# Substitutions in a minibinder against a DUF732 domain-containing protein

The target is a DUF732 domain-containing protein from Synechococcales.

Target sequence: MRNVLIGLALFGLQTSAVSASSELLKDVKRNPQQAKGMCSDFKTFNENGESAYSKQSIDSIAKSRNLNHDDAEILVTYVVGMHCPNVR

Starting binder: MSLEEKLKAIKIFEKKGLEAIEKAKSHKEFVDMLIDIVNSLDIPDELKAEIKHFLNIKKRSEPPPDLKRHGKFFITVVIAMIMEN

Here is the predicted structure of the unmutated complex.
């Protein structure tokens, strides 16, 4: 399936977008207290019946960190995965 | 890892990860499929361990809504982890 390989290449060829996401993760790794603060905020969302992945949570992160929605969701996904084992 | 080595691993993971989104019947099964893909990649063992740490925590977490959408973000995070190292 030639079109499948072309589609995968186009998705994978956006190295600038992947590099931007990589820098975002790198910043969190350098400053783990940041991640712990985010985990605390997510726990507050959970206590209010909201997921860390809810529109409200993602919108909050996007605003406070000046990120687009997709980058905010990437950041939340990484932080919850690496630092917040009990966060929903 | 050279940029070429990273891109080779990323292309393999992306292809198999997107297939896993379509095949998986649950969040746990999807995450287990991603772990298997990571184990098959030609990347350093240290990087495999870091990615699997992330995936194992996500496996224990409650699944986000809409597996197809959030599955793509899991794939993107793993791809970014490979690029960062």
């Amino acid at each position: 399936m030639r079109n499948v390989l072309i589609g995968l290449a186009l998705f994978g060829l956006q190295t600038s977008a992947v590099s931007a996401s990589s820098e975002l993760l790198k910043d969190v790794k350098r400053n783990p207290q940041q991640a712990k603060g985010m985990c605390s905020d997510f726990k507050t969302f959970n206590e209010n019946g909201e997921s860390a992945y809810s529109k409200q949570s993602i919108d909050s992160i996007a605003k406070s960190r000046n990120l687009n929605h997709d980058d905010a969701e990437i950041l939340v996904t990484y932080v919850v995965g690496m630092h917040c084992p009990n966060v929903r | 890892m050279s940029l070429e080595e990273k891109l080779k691993a990323i292309k393999i993971f992306e292809k198999k990860g997107l297939e896993a989104i379509e095949k998986a019947k649950s969040h746990k099964e999807f995450v287990d499929m991603l772990i298997d893909i990571v184990n098959s990649l030609d990347i350093p063992d240290e990087l495999k361990a870091e990615i699997k740490h992330f995936l194992n925590i996500k496996k224990r977490s409650e699944p986000p809504p809409d597996l197809k959408r959030h599955g793509k973000f899991f794939i993107t995070v793993v791809i970014a982890m490979i690029m960062e190292n």

All structures here are computed, and the effects on binding are estimates that no experiment has tested.

## Round 1: F73K

Binder F73, in helix 4, rests against target D70, E73 and I74. In which direction is F73K predicted to shift affinity?

Result: Neither direction; predicted affinity is about the same. The lysine forms a salt bridge with target E73 but leaves D70 and I74, so the charge pair may simply offset the lost packing. The starting design remains the parent, the best design so far and the basis for the next round.

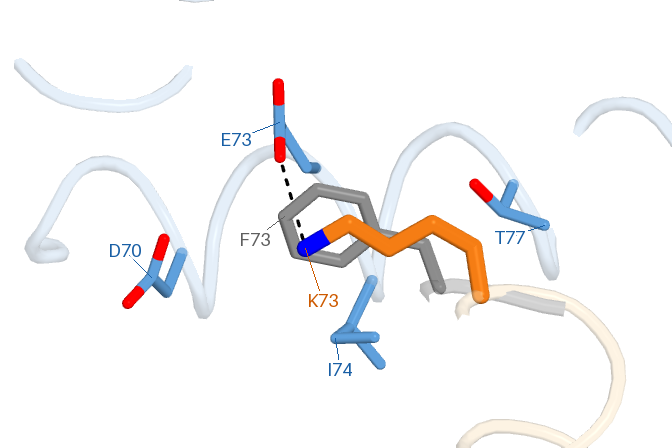
F73K, with the old side chain in gray, the new one in orange, and target D70, E73, I74 and T77 in blue. Dashes in these pictures mark polar contacts in a single prediction; only those that persist from model to model count as bonds in the text.

## Round 2: E84M

Binder E84, in helix 4, touches target K26 and forms a salt bridge with K29. How does E84M rate: helpful, harmful or neutral?

Result: Helpful, by prediction, and E84M is carried forward. The methionine gives up the salt bridge but lies against target S22, L25, K26 and Y78. Binder A80 also reaches target S22, and binder E14 shifts from target F11 to L13. A flexible, nonpolar side chain probably suits the leucine and tyrosine here better than a carboxylate does.

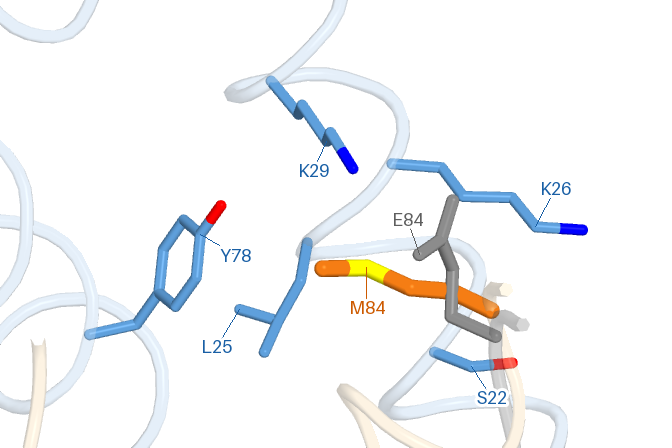
E84M beside target S22, L25, K26, K29 and Y78.

## Round 3: F73K

In the parent carrying E84M, binder F73 still covers target D70, E73 and I74. Is the F73K variant expected to bind more tightly than this parent?

Result: No, predicted binding is essentially unchanged, and F73 stays. The lysine now pairs with both target D70 and E73, and a few contacts appear elsewhere. However, it leaves target I74, and binder H70 loses its hydrogen bond to target E73. Gains and losses again seem to cancel.

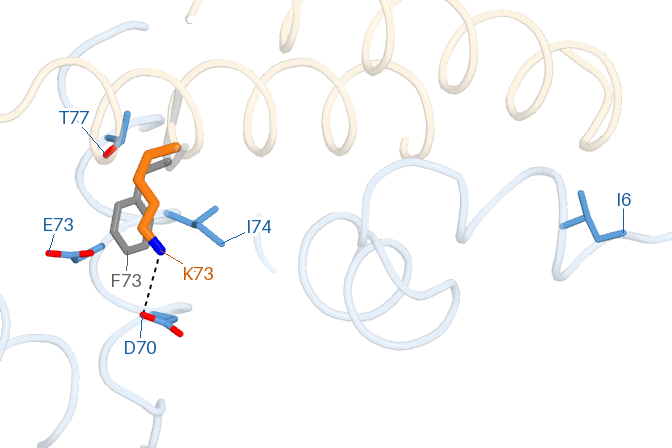
F73K with target I6, D70, E73, I74 and T77.

## Round 4: E50Q

Binder E50, in helix 3, forms a salt bridge with target K29 and touches M82. Is E50Q likely to harm binding?

Result: Yes, it is predicted to be very harmful, and E50 is kept. The variant cannot be placed reliably on the target, so its contacts are unknown. Glutamine has nearly the shape of glutamate without the charge, which suggests that it loses the attraction to target K29 and offers nothing in exchange.

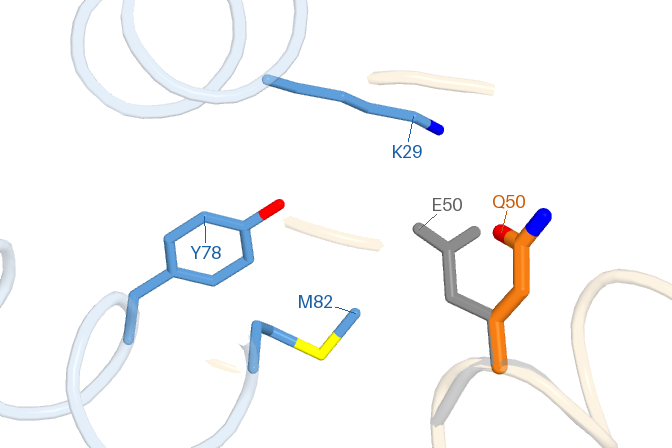
E50Q laid onto the parent's pose, with target K29, Y78 and M82.

## Round 5: M83F

Binder M83, in helix 4, lies against target V18 and S22. What does M83F do to affinity for the target?

Result: It leaves predicted affinity about the same, and the parent stands. The ring keeps both contacts and adds target S19, while binder E14 loses touch with target L13. Either nonpolar side chain appears to cover this patch adequately.

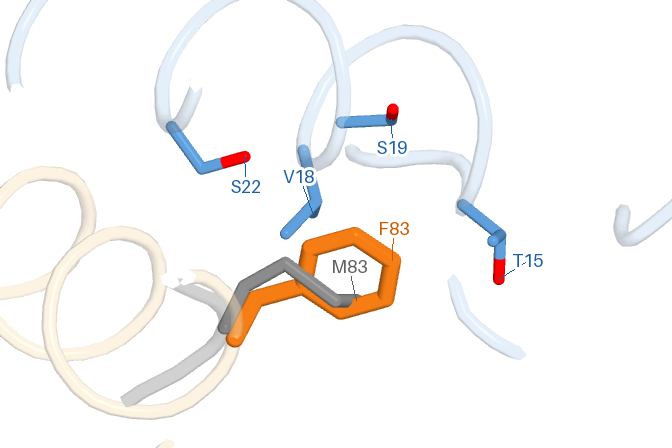
M83F near target T15, V18, S19 and S22.

## Round 6: F54T

Binder F54, in helix 3, sits against target T77, Y78, G81 and M82. Which way should F54T move affinity?

Result: Downward; predicted affinity drops sharply, and F54 is retained. No dependable bound arrangement emerges. Target G81 has no side chain, leaving space on the helix that a broad ring can fill, and threonine is probably too short to cover it and the residues around it.

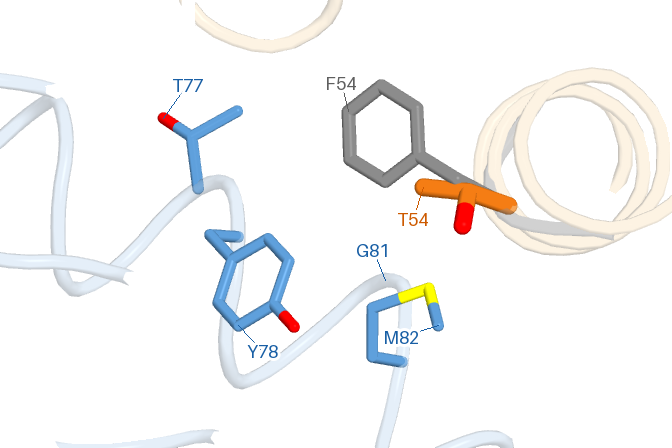
F54T superimposed on the parent's pose, with target T77, Y78, G81 and M82.

## Round 7: V77L

Binder V77, in helix 4, nestles among target I74, T77 and Y78. Does V77L help, hurt or make no difference?

Result: It hurts predicted binding, so V77 stays. The variant's position on the target is uncertain. Both residues are nonpolar, which points to shape as the cause: leucine reaches farther and branches differently, and may not fit where valine does.

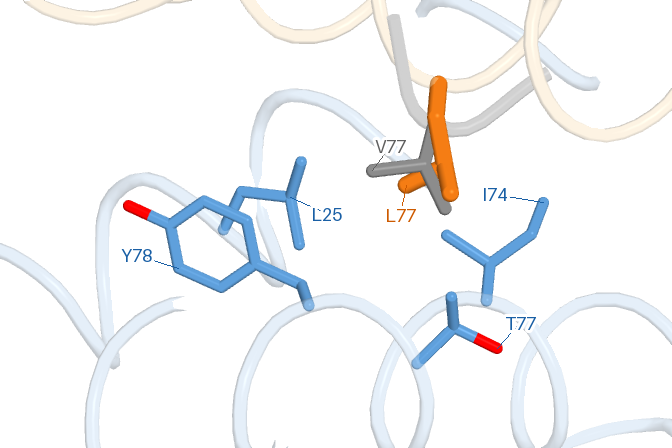
V77L with target L25, I74, T77 and Y78.

## Round 8: M84N

Binder M84 contacts target S22, L25, K26 and Y78. Does the M84N variant bind more tightly than the parent in the model?

Result: No; predicted binding is weaker, and M84 remains. The modelled complex is too uncertain to show new contacts. Asparagine is shorter and polar, so it probably cannot reproduce methionine's packing, in keeping with the preference for methionine over glutamate here.

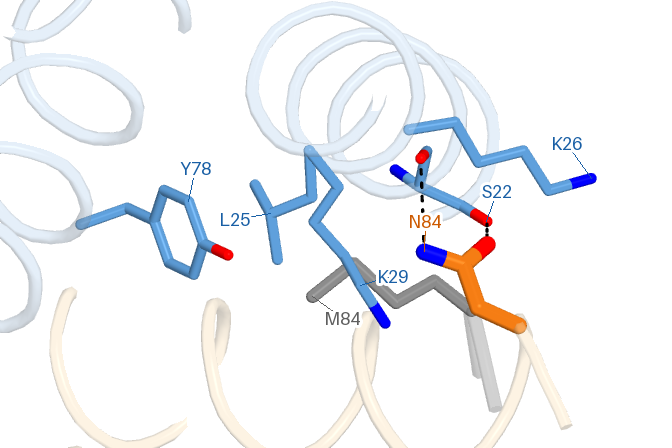
M84N alongside target S22, L25, K26, K29 and Y78.

## Round 9: I57G

Binder I57, in helix 3, leans on target G81 and P85. Is I57G likely to be harmful to binding?

Result: No, it is predicted to be strongly beneficial, and the parent becomes E84M+I57G. Glycine only grazes those residues, but binder H53 gains a hydrogen bond to the backbone of target M82, and binder R60 meets target P85. Although glycine usually costs helix stability, removing the bulky side chain may let its neighbours settle closer to the target.

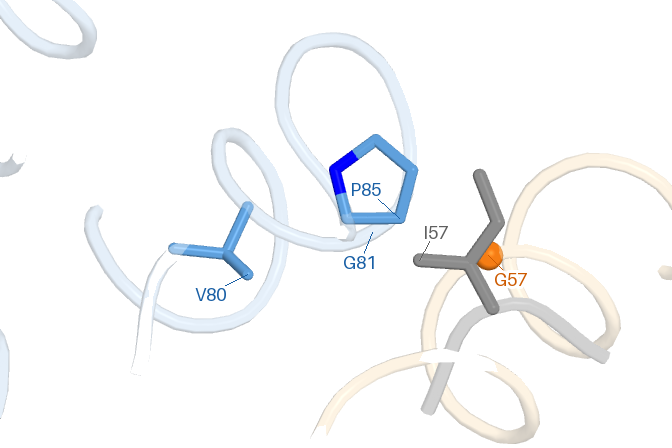
I57G opposite target V80, G81 and P85.

## Round 10: I79S

Binder I79, in helix 4, touches target V18. What effect does I79S have on affinity?

Result: Predicted affinity is essentially unchanged, and the substitution is not adopted. The small, polar serine hardly reaches target V18, suggesting that this nonpolar contact contributes little.

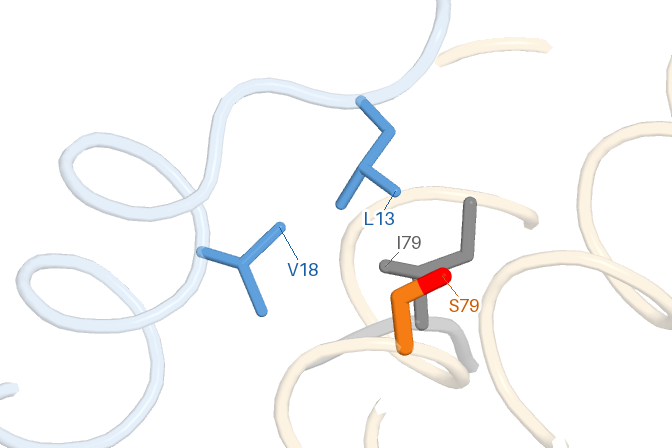
I79S with target L13 and V18.

## Round 11: A80V

Binder A80, in helix 4, sits against target S21 and S22. In which direction is A80V expected to shift affinity?

Result: Neither; computed affinity holds level, and A80 stays. Valine keeps both serine contacts and adds target L25, while binder E14 touches target L8 and hydrogen-bonds to the backbone of L10. There seems to be room for a slightly larger residue, though the added contacts bring no clear benefit.

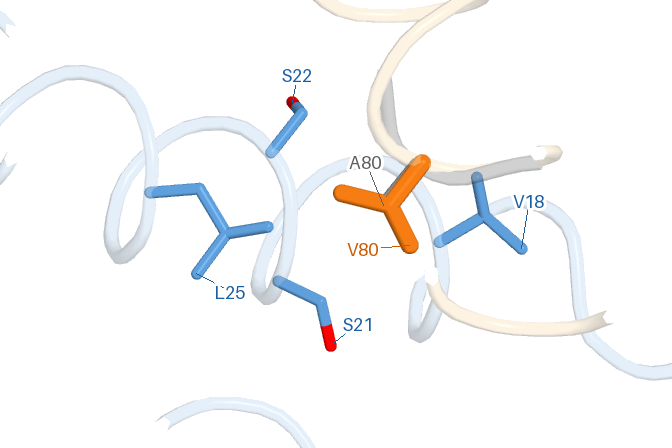
A80V near target V18, S21, S22 and L25.

## Round 12: I79V

The parent still has I79 resting on target V18. Would I79V rate as helpful, harmful or neutral?

Result: Neutral in the prediction, so the parent is unchanged. Valine is one carbon smaller and still reaches target V18. Together with the serine variant, this suggests a position that tolerates different sizes and polarities.

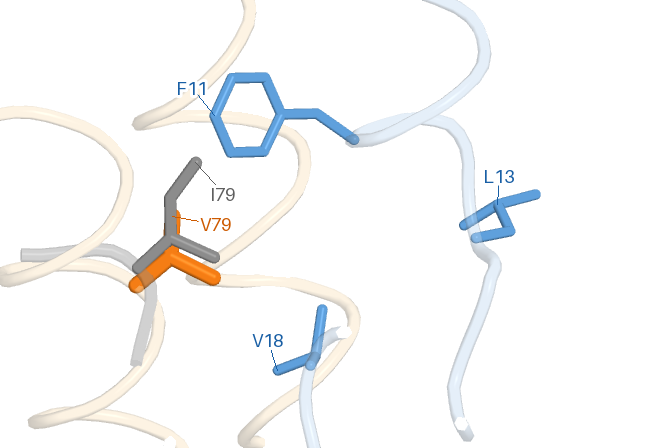
I79V beside target F11, L13 and V18.

## Round 13: L18M

Binder L18, in helix 1, has no consistent contact with the target. Is the L18M variant predicted to bind more tightly than the parent?

Result: No, modelled binding is much the same, and L18 is kept. Methionine likewise finds no lasting partner, which probably explains why the swap matters little. Elsewhere, binder E62 gains a salt bridge with target R88, without evident benefit.

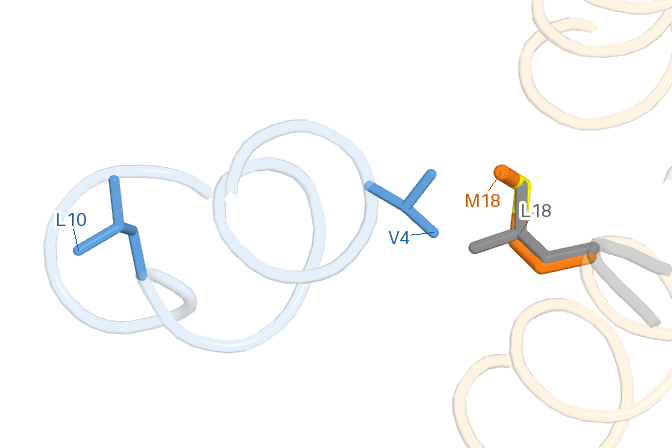
L18M with target V4 and L10.

## Round 14: F74I

Binder F74, in helix 4, presses against target T77. Is F74I likely to harm binding?

Result: No, a large benefit is predicted, and the parent becomes E84M+I57G+F74I. Isoleucine makes only glancing contact with target T77. Binder H70 now lies against that threonine and gives up its hydrogen bond to target E73. The ring may have obstructed a better fit, although these modest contact changes do not fully explain the size of the gain.

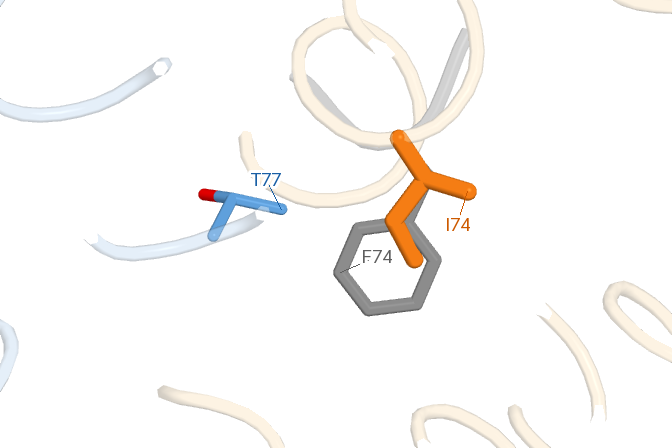
F74I facing target T77.

## Round 15: E62D

Binder E62, in the loop between helices 3 and 4, lies against target R88. What does E62D do to affinity?

Result: It leaves predicted affinity about where it is, and E62 stays. The shorter aspartate forms a salt bridge with target R88, while binder S61 loses a hydrogen bond to the backbone of target P85. One polar interaction may be traded for another of similar worth.

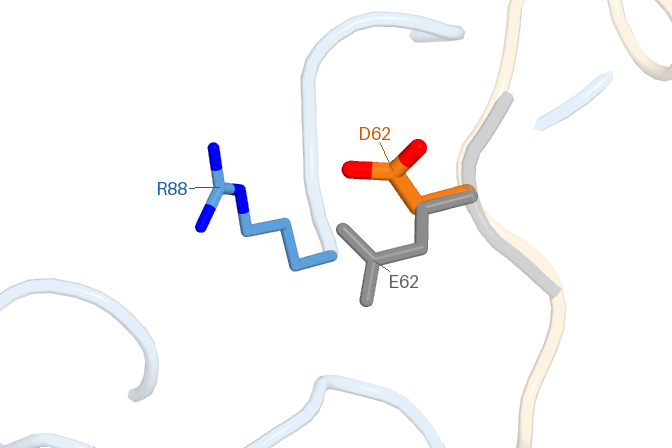
E62D next to target R88.

## Round 16: T76L

Binder T76, in helix 4, touches target I74. Which way is T76L predicted to move affinity?

Result: Neither way; expected affinity is similar, and T76 is retained. Leucine keeps that contact and adds target F11 and L13, and binder L18 also meets target F11. These new partners lie in a loop, whose possible mobility could make packing there less rewarding.

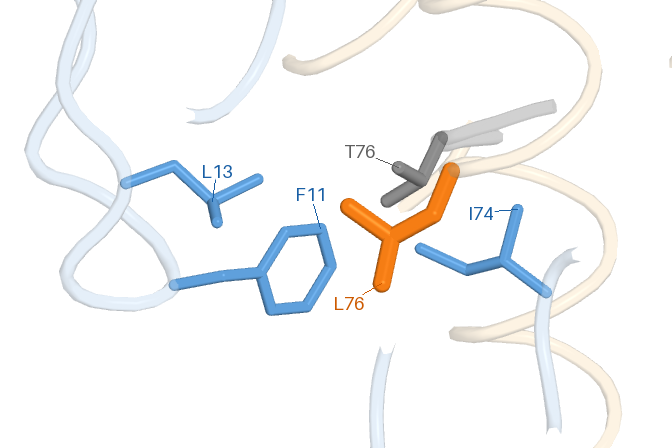
T76L with target F11, L13 and I74.

## Round 17: G57D

Binder G57 only brushes target G81 and P85. Does G57D help, hurt or make no difference?

Result: It hurts predicted binding badly, and G57 is kept. Aspartate finds no stable contact. Binder H53 loses its hydrogen bond to the backbone of target M82, binder F54 leaves target Y78, and binder K58 leaves target T77. Added bulk and an unpaired charge probably keep helix 3 from seating closely.

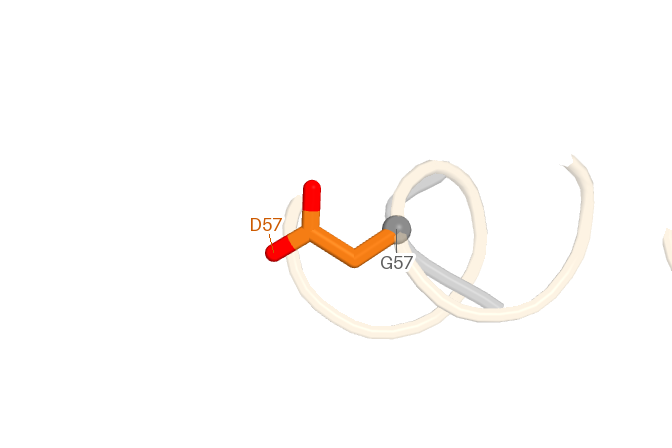
G57D, with the parent binder laid onto the variant's pose and no target residue near enough to be drawn.

## Round 18: H53V

Binder H53, in helix 3, touches target M82 and hydrogen-bonds to its backbone. Should the H53V variant bind more tightly than the parent?

Result: No, predicted binding is essentially unchanged, and H53 stays. The valine side chain cannot make the hydrogen bond but still contacts target M82. The bond therefore seems dispensable, and is unlikely to account by itself for the benefit of I57G.

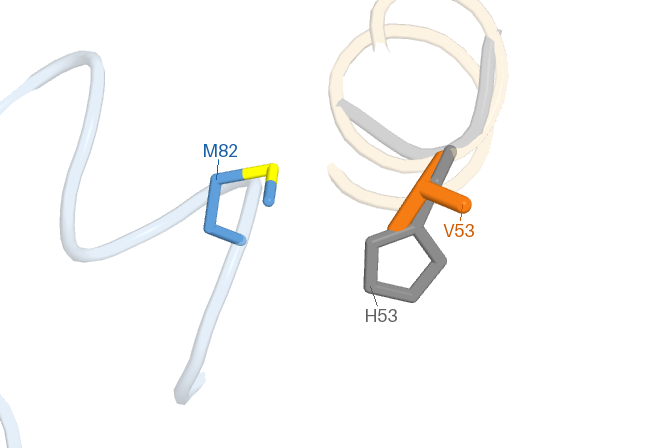
H53V beside target M82.

## Round 19: E50Y

Binder E50 holds a salt bridge with target K29. Is E50Y likely to be harmful to binding?

Result: No, it is predicted to be neutral, and the parent stands. Tyrosine lies against target K29 and M82 and hydrogen-bonds to Y78, while binder M84 also reaches target K29. These contacts plausibly make up for the lost charge pair in a way that glutamine does not.

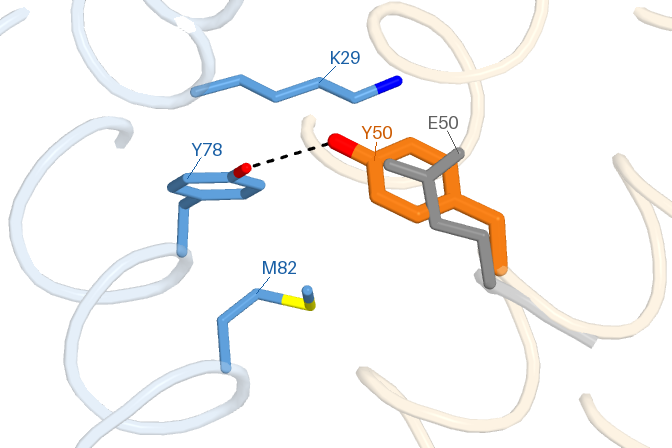
E50Y with target K29, Y78 and M82.

## The overall best: E84M+I57G+F74I

The top-ranked design carries E84M+I57G+F74I. It is predicted to bind far better than the starting binder, and its interface is modelled with confidence.

Final binder: MSLEEKLKAIKIFEKKGLEAIEKAKSHKEFVDMLIDIVNSLDIPDELKAEIKHFLNGKKRSEPPPDLKRHGKFIITVVIAMIMMN

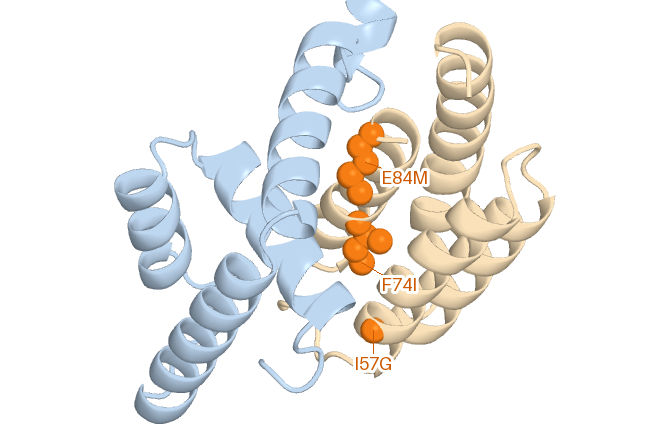
The whole final complex, with the target in pale blue, the binder in pale orange, and the side chains that differ from the start as orange spheres.

## What does this target want from a binder?

The predictions favor a closely fitted, nonpolar core in which binder helices 3 and 4 cover the target helix bearing I74, T77, Y78, G81 and M82. On the binder, they favor a broad ring at 54 over threonine, compact valine at 77 over leucine, and methionine at 84, beside target L25 and K26, over glutamate or asparagine. Binder position 50 appears to need either a negative charge for target K29 or replacement contacts such as tyrosine supplies; glutamine is best avoided.

The largest predicted gains come from reducing bulk. Glycine is strongly preferred to isoleucine or aspartate at binder position 57, opposite target G81 and P85, and isoleucine to phenylalanine at binder position 74, opposite target T77.

Binder positions 18, 53, 62, 73, 76, 79, 80 and 83 tolerate the substitutions tried, but new salt bridges or wider packing there bring no clear advantage. Overall, the predictions favor preserving the core and giving the helices room to meet over simply adding contacts.